# An antibody Fv against a Hymenobacter tetratricopeptide repeat protein

One glutamate stood out among the leucines of a helix, the only acidic side chain in the site we will be looking at. It belonged to our target, a tetratricopeptide repeat protein from Hymenobacter, or possibly one domain of it. Nothing here was measured: every structure and every effect was a prediction.

The target: MPEPMSRAEHLQWAKDRALAYVDAGDLASAGASFLSDLSKHPAIKPGTVHLLYALEALSGGLNTPDKVRAFINGTN

The starting Fv, with each chain numbered sequentially: VH: EVQLQQSGAEIVRSGASVKLSCAASGFTFTHAYMHWVKQRPEQGLEWIGWISLGSGNTAYAPKFQGKATMTADTSSNTAYLQLSRLTSEDTAVYFCNGFKINLEKDYLNYWGQGTTLTVSS VL: DVLMTQTPLSLPVSLGDQASISCRSSQSLQLFPGINFLEWYLQKPGQSPKLLIYKASNRESGVPDRFSGSGSGTDFTLKISRVEAEDLGVYYCFQGLLTPSTFGGGTKLEIK

Here is the predicted structure of the unmutated complex.
Amino acid sequence: MPEPMSRAEHLQWAKDRALAYVDAGDLASAGASFLSDLSKHPAIKPGTVHLLYALEALSGGLNTPDKVRAFINGTN
Amino acid sequence: EVQLQQSGAEIVRSGASVKLSCAASGFTFTHAYMHWVKQRPEQGLEWIGWISLGSGNTAYAPKFQGKATMTADTSSNTAYLQLSRLTSEDTAVYFCNGFKINLEKDYLNYWGQGTTLTVSS
Amino acid sequence: DVLMTQTPLSLPVSLGDQASISCRSSQSLQLFPGINFLEWYLQKPGQSPKLLIYKASNRESGVPDRFSGSGSGTDFTLKISRVEAEDLGVYYCFQGLLTPSTFGGGTKLEIK
């Protein structure tokens, strides 16, 4: 079995995949990709980032590529 | 240590406006959020709205649309709640509740001490 | 609006008793499987509210393990296994998932 990714490697992998969707103009898939990938590493506590993403999305705070990039890149 | 320091008590006349402040220390406003919460004397907690402290994006409870305006100043790490056309119904304690995510600690949640607003006739 | 109904409104106890507080929401608070966006707060007289539980069952740092949260969907419970004097005050459930965000009406935990 290959060695599992570190927390930092996994987080960057999740960001890179989501940002590729942003670059393609698919903001909905970017969000779904990011949140799904974050929940796949035992060192990452999912849930609260999902809530904050939902709050931003429902209030129009993630309606441009730049806003989605800022959310993704600011998540650590 | 994170602190949310709210502005001092206010006595304001009916019909006027007031601007309450909530100054943060120990964290930056980027990727941070704040609820504003009202509590009338001997009453429960009432949600006013939330603001993204970095972007200024907001959402309000319908009751507070047109009554409350939330803003943030990232250069001073201070959030503001403005209340207009004050009536006796606005007499309450107003709390700021700052929150942000940290994928290691999950959820960071902090409260200011509250600001008492008294609206006089 | 999501209605948050707490029961009981007043809960008299003796120190050392177990206490149980119910919160029911008019809409599901589950955004993802196993993740429910329900928070519990305690407000002591003259103080700001303090977060106890988030995501229905996660204890906030520094909160004693005699506090536990459970439930999913629309039905949630806060339990205190052995009530201490510092636990007295008003408990609120809160949902921040659906706009407008809403608090429950509160449950006053007080000495018999």

That glutamate was target E56, and VH Y33 and N57 hydrogen-bonded to it. CDR-H3 ran from target L52 and L55, past T48 and V49, to the C-terminal N76, while VL met target P46, G47, H50 and L51. Each variant was made from the best design so far, the working design, and compared with it.

## VH L103P

We begin with VH L103P, which was predicted to be deleterious. This CDR-H3 leucine had packed against target I44, V49, T75 and N76, and its backbone had hydrogen-bonded to those of K45 and N76. With proline, the complex could not be modelled confidently. Proline has no amide hydrogen and restricts the backbone, so it may have spoiled both the pairing and the packing.

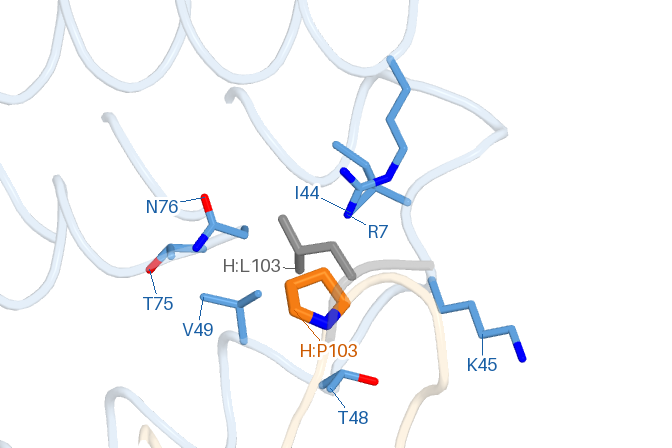
VH L103P near target I44, K45, V49, T75 and N76, with the old side chain in gray, the new one in orange and the target's residues in blue. Only one of the repeated predictions is pictured each time, with dashes for its possible hydrogen bonds; the text goes by what most predictions agree on, which may be fewer bonds.

## VH F99P

VH F99P was also predicted to be deleterious. The phenylalanine, early in CDR-H3, had rested on target L52 and L55, and no reliable pose emerged without it. Proline probably covered those leucines poorly, and it may have bent the loop too. The starting design stayed in place.

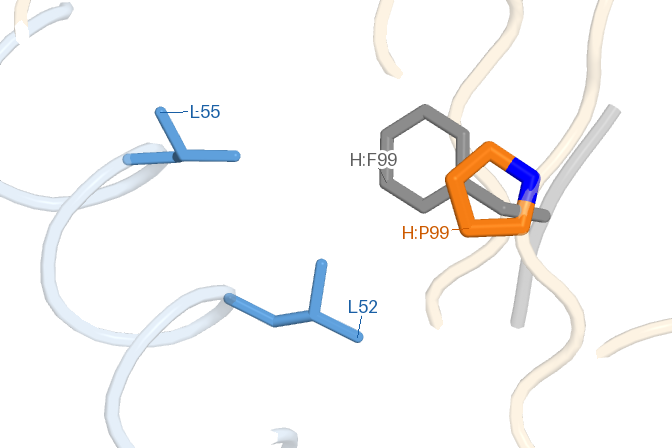
VH F99P, laid onto the earlier design's pose, beside target L52 and L55.

## VH N57S and D106S

Together, VH N57S and D106S had a deleterious predicted effect. N57, in CDR-H2, had hydrogen-bonded to target E56 and S59. D106, in CDR-H3, had lain against target K45 and hydrogen-bonded to T48. The variant's placement was uncertain. Serine is polar but may have been too short for those partners, though we cannot say which mutation mattered.

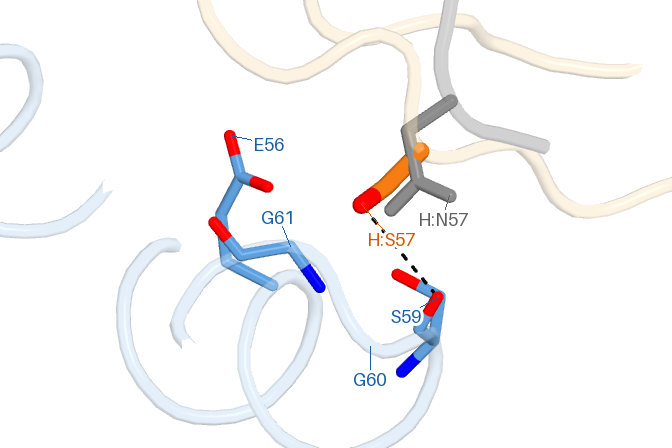
VH N57S with target E56, S59, G60 and G61.

## VH Y107R

Next came VH Y107R, predicted to be beneficial. In this CDR-H3 position, arginine packed on target T48 just as tyrosine had. Its neighbour VH D106 shifted its packing from target K45 to T48, and VH W50 lost touch with target S59. The loop may have settled better around T48, although the contacts did not fully explain the gain. R107 entered the working design.

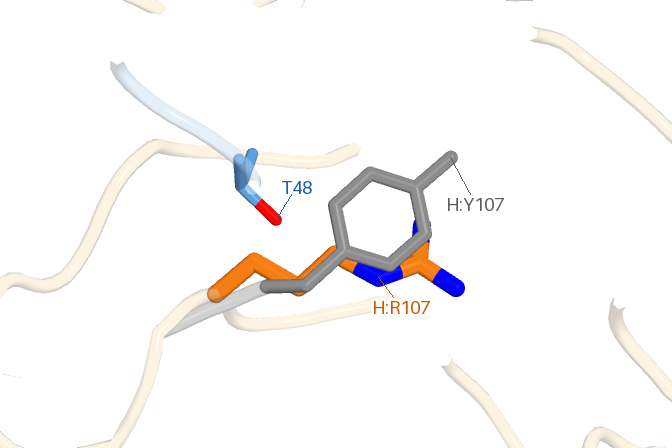
VH Y107R beside target T48.

## VH S55P and K105W

The pair VH S55P and K105W was predicted to be strongly deleterious. S55, in CDR-H2, had only grazed target E56, and K105, in CDR-H3, had only grazed target K45. Yet the variant had no dependable binding pose. Such faint contacts explained little; a rigid proline or a bulky tryptophan may have distorted its loop.

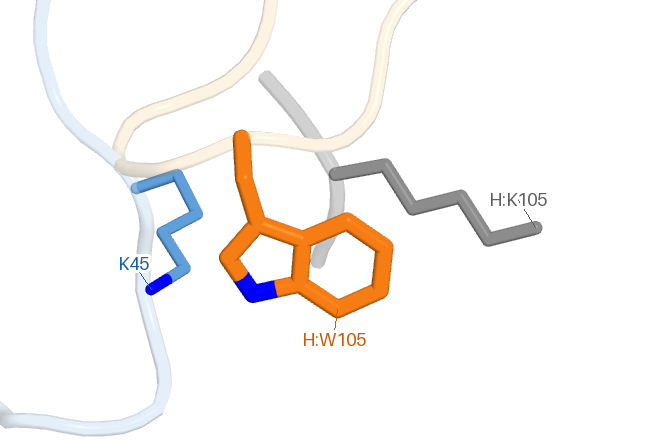
VH K105W, overlaid on the earlier design's pose, near target K45.

## VL L31V and I35T

In CDR-L1, VL L31V with I35T was predicted to be highly deleterious. L31 had packed on target H50, while I35 had just brushed G47. No trustworthy complex came out of the change. Valine shortens the reach and threonine adds polarity, so either could have unsettled the loop's fit against the helix.

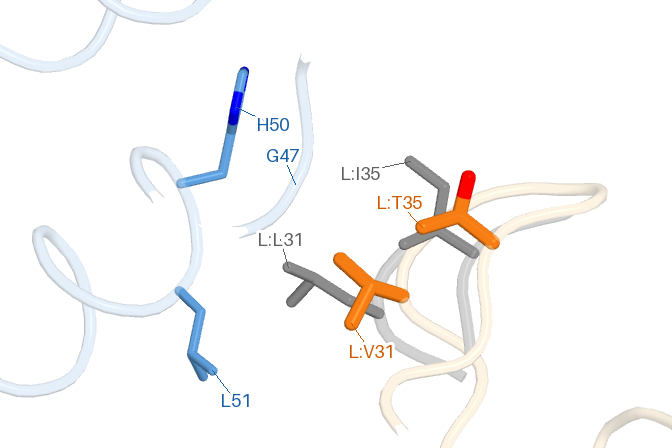
VL L31V and I35T, placed on the earlier design's pose, with target G47, H50 and L51.

## VH L103E and VL F37L

Combining VH L103E with VL F37L was strongly deleterious in the prediction. In the working design, L103 sat among target L11, L38, I44, V49, T75 and N76, and F37, in CDR-L1, covered target G47, T48 and L51. The variant could not be placed with confidence. Burying a carboxylate in that largely hydrophobic pocket would be costly, but losing the aromatic ring may also have counted.

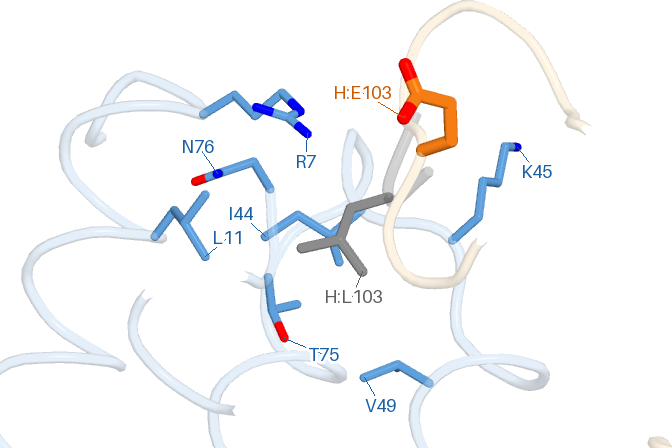
VH L103E, laid onto the earlier design's pose, among target L11, I44, V49, T75 and N76.

## VH H31V and L103Q

What about VH H31V with L103Q? This variant was predicted to be severely deleterious. H31, in CDR-H1, had packed on target F71 and G74 and hydrogen-bonded to the F71 backbone, which a valine side chain cannot do. Glutamine brought a polar amide to the leucine's position. The pose became unreliable, and either change could have been responsible.

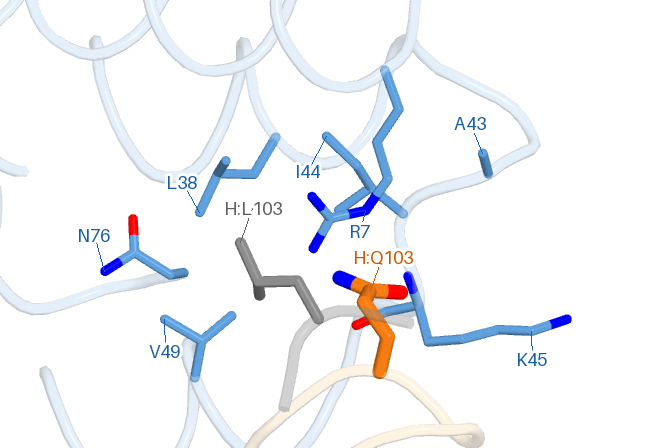
VH L103Q, overlaid on the earlier design's pose, near target L38, I44, V49 and N76.

## VH T30S and S52N

VH T30S and S52N were together predicted to be strongly beneficial. Position 30, in CDR-H1, made no lasting target contact before or after. At position 52, in CDR-H2, asparagine kept serine's hydrogen bond to target E56. VH W50 regained target S59, while VH N57 lost its bond to that serine.

Notice how little the contacts changed for so large a gain. The longer amide may have met E56 at a better angle, but neither mutation was tested alone. Both joined the working design.

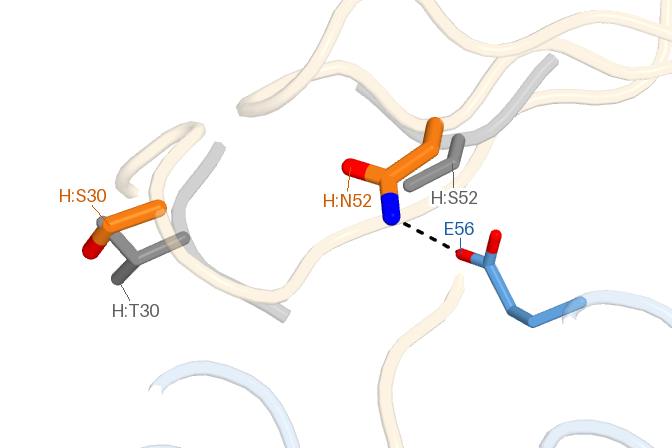
VH S52N and T30S, shown with target E56.

## VH L103Y

On its own, VH L103Y was predicted to be strongly deleterious. The leucine's packing and backbone pairing gave way to a complex with no convincing pose. Tyrosine retains a backbone amide hydrogen, so here the side chain was the likely problem. The pocket lined by target L11, L38, I44 and V49 apparently did not suit a large ring tipped with a hydroxyl.

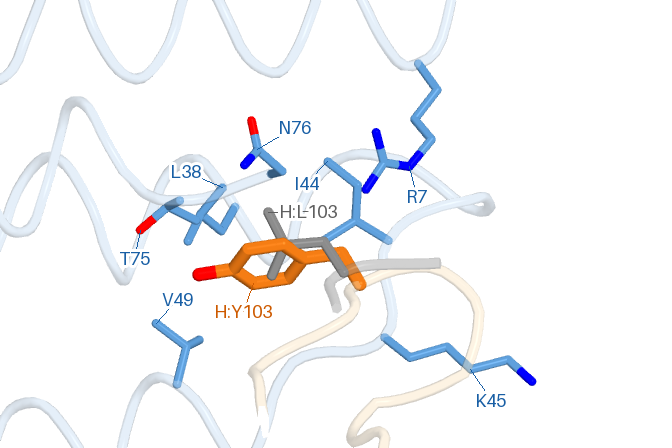
VH L103Y among target L38, I44, V49, T75 and N76.

## VH N52R and VL G96Y

For VH N52R with VL G96Y, the predicted effect was deleterious. Arginine replaced the hydrogen bond to target E56 with packing and a salt bridge. In CDR-L3, glycine had scarcely reached target L51 and L55, whereas tyrosine packed on L51 and hydrogen-bonded to T48. VH W50 lost target S59.

Those new contacts looked attractive, yet the variant fared worse. Perhaps the larger side chains crowded the interface. We kept N52 and G96.

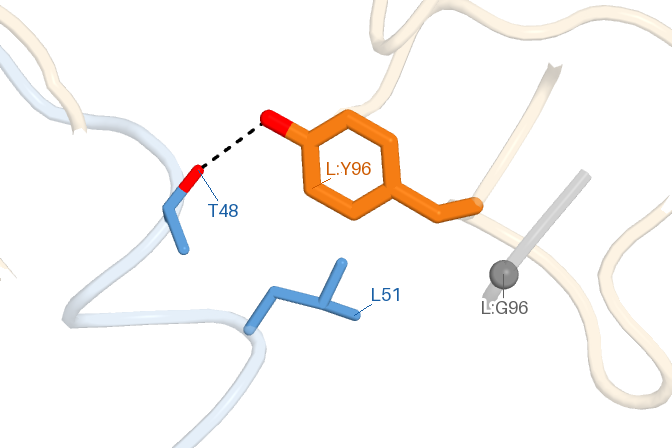
VL G96Y with target T48 and L51.

## VH F99E and L103A

Changing two CDR-H3 residues, VH F99E and L103A, was predicted to be highly deleterious. F99 had been packing on target L52, and L103 had filled its pocket. No confident arrangement remained. A charge facing a leucine and a cavity left by alanine were both plausible causes.

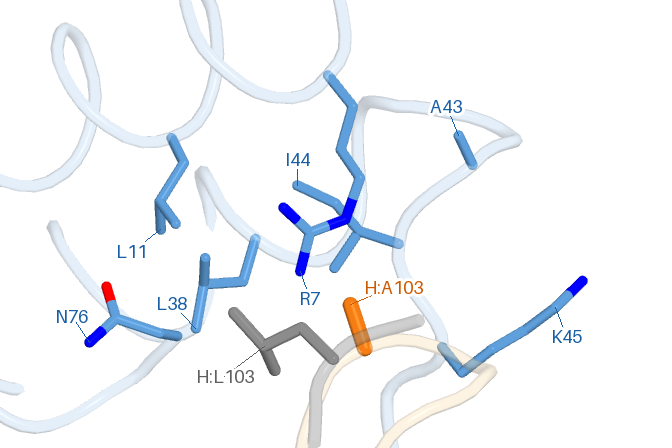
VH L103A, placed on the earlier design's pose, near target L11, L38, I44 and N76.

## VH Y33G and D106Q

A strongly deleterious effect was predicted for VH Y33G with D106Q. Y33, in CDR-H1, had packed on target L52 and E56 and hydrogen-bonded to the glutamate. D106 had hydrogen-bonded to target T48, including its backbone. The variant's pose was unresolved. Glycine removed both ring and hydroxyl, and glutamine, longer and uncharged, may have fitted T48 poorly.

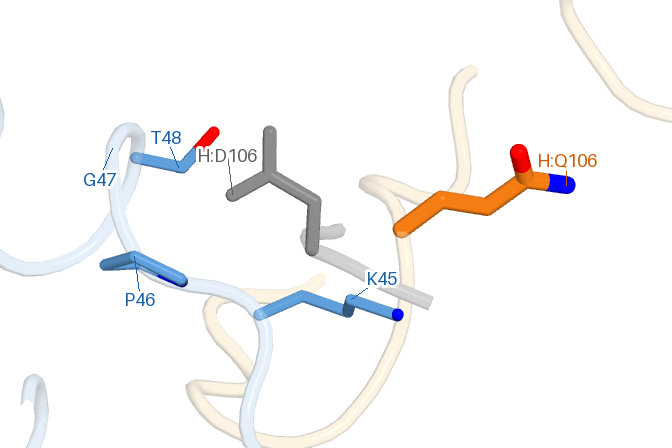
VH D106Q, laid onto the earlier design's pose, beside target K45, P46, G47 and T48.

## VH T58K and VL F32Y

VH T58K and VL F32Y came out as beneficial in the prediction. In CDR-H2, threonine had lightly touched target S59, and lysine made no persistent contact. In CDR-L1, tyrosine preserved phenylalanine's packing on target H50. VH I101 also picked up packing on target T48. That suggested a subtle improvement in fit, which could not be assigned to either mutation. Both were carried forward.

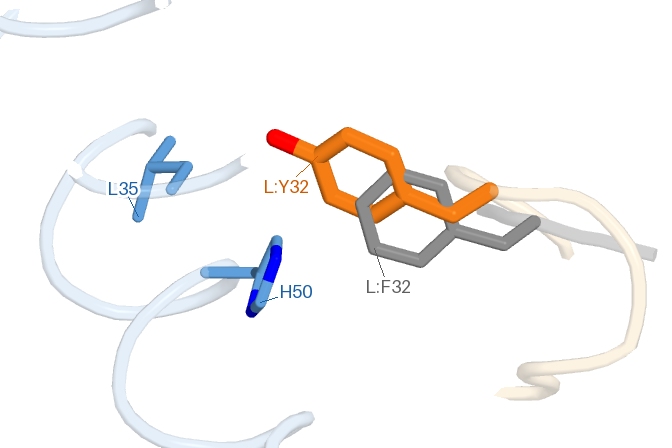
VL F32Y with target L35 and H50.

## VH N102D and N109D

VH N102D and N109D, both in CDR-H3, were predicted to be neutral. N102 had skimmed target N76, and aspartate skimmed both K45 and N76. Position 109 had no stable target contact either way. These similarly sized replacements seemed tolerated at the margins, and the working design was unchanged.

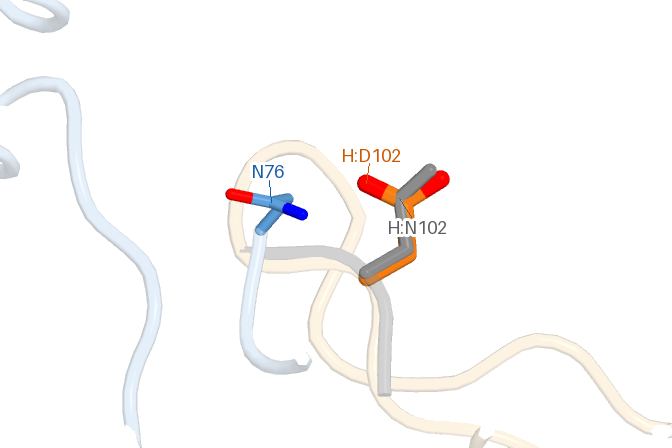
VH N102D near target N76.

## VH I101L and K105L

The CDR-H3 pair VH I101L and K105L was predicted to be strongly deleterious. Leucine at 101 kept target T48 and L52 but lost V49. Position 105 exchanged a faint contact with target K45 for packing on R7. VH N57 reached target G61, and VH N102 gained hydrogen bonds to the backbones of target G74 and N76.

Meanwhile, VH H31 lost target G74, VH F99 lost target L52, and VH L103 lost its backbone bond to target K45. The loop apparently shifted, trading central contacts for peripheral ones. The pair was not kept.

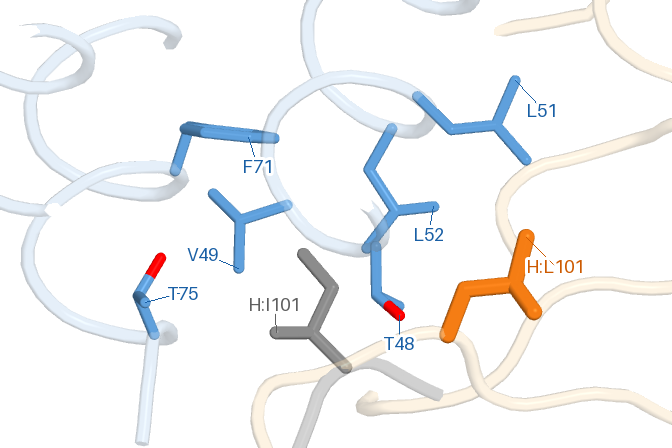
VH I101L among target T48, V49, L51 and L52.

## What the target wanted

The best design carried VH T30S, S52N, T58K and Y107R with VL F32Y. It was predicted to be far better than the start, and its modelled interface was moderately confident.

Its sequence: VH: EVQLQQSGAEIVRSGASVKLSCAASGFTFSHAYMHWVKQRPEQGLEWIGWINLGSGNKAYAPKFQGKATMTADTSSNTAYLQLSRLTSEDTAVYFCNGFKINLEKDRLNYWGQGTTLTVSS VL: DVLMTQTPLSLPVSLGDQASISCRSSQSLQLYPGINFLEWYLQKPGQSPKLLIYKASNRESGVPDRFSGSGSGTDFTLKISRVEAEDLGVYYCFQGLLTPSTFGGGTKLEIK

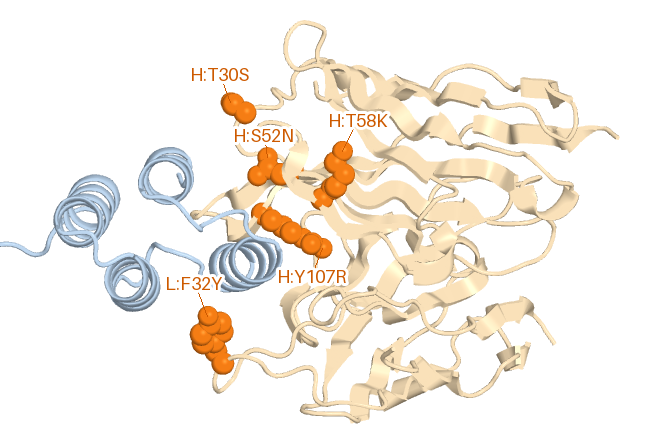
The final complex, with the target in pale blue, the binder in pale orange and side chains differing from the start as orange spheres.

So what did the predictions favor? Above all, they favored leucine at VH 103, tucked among target L11, L38, I44 and V49, with its backbone paired to K45 and N76. Alongside it, they favored hydrophobic cover for target L52 and L55 from VH F99, I101 and W50. Our opening glutamate, E56, was met by neutral hydrogen-bond donors at VH Y33, N52 and N57, and target T48 by aspartate at VH 106 and arginine at 107.

Around that centre, VH H31 rested on target G74 and VH E104 formed a salt bridge with target R7. Aromatic VL Y32 lay on target H50, VL F37 and L97 covered target L51, and VL K55 bonded to the backbone of target P46.

The predictions argued against proline at VH 99 or 103 and tyrosine at VH 103. Less directly, since those mutations came in pairs, they disfavored polar or small residues at the hydrophobic anchors and bulk added near the interface. The gains came from variants that kept the central contacts, and new contacts alone did not make a better predicted binder.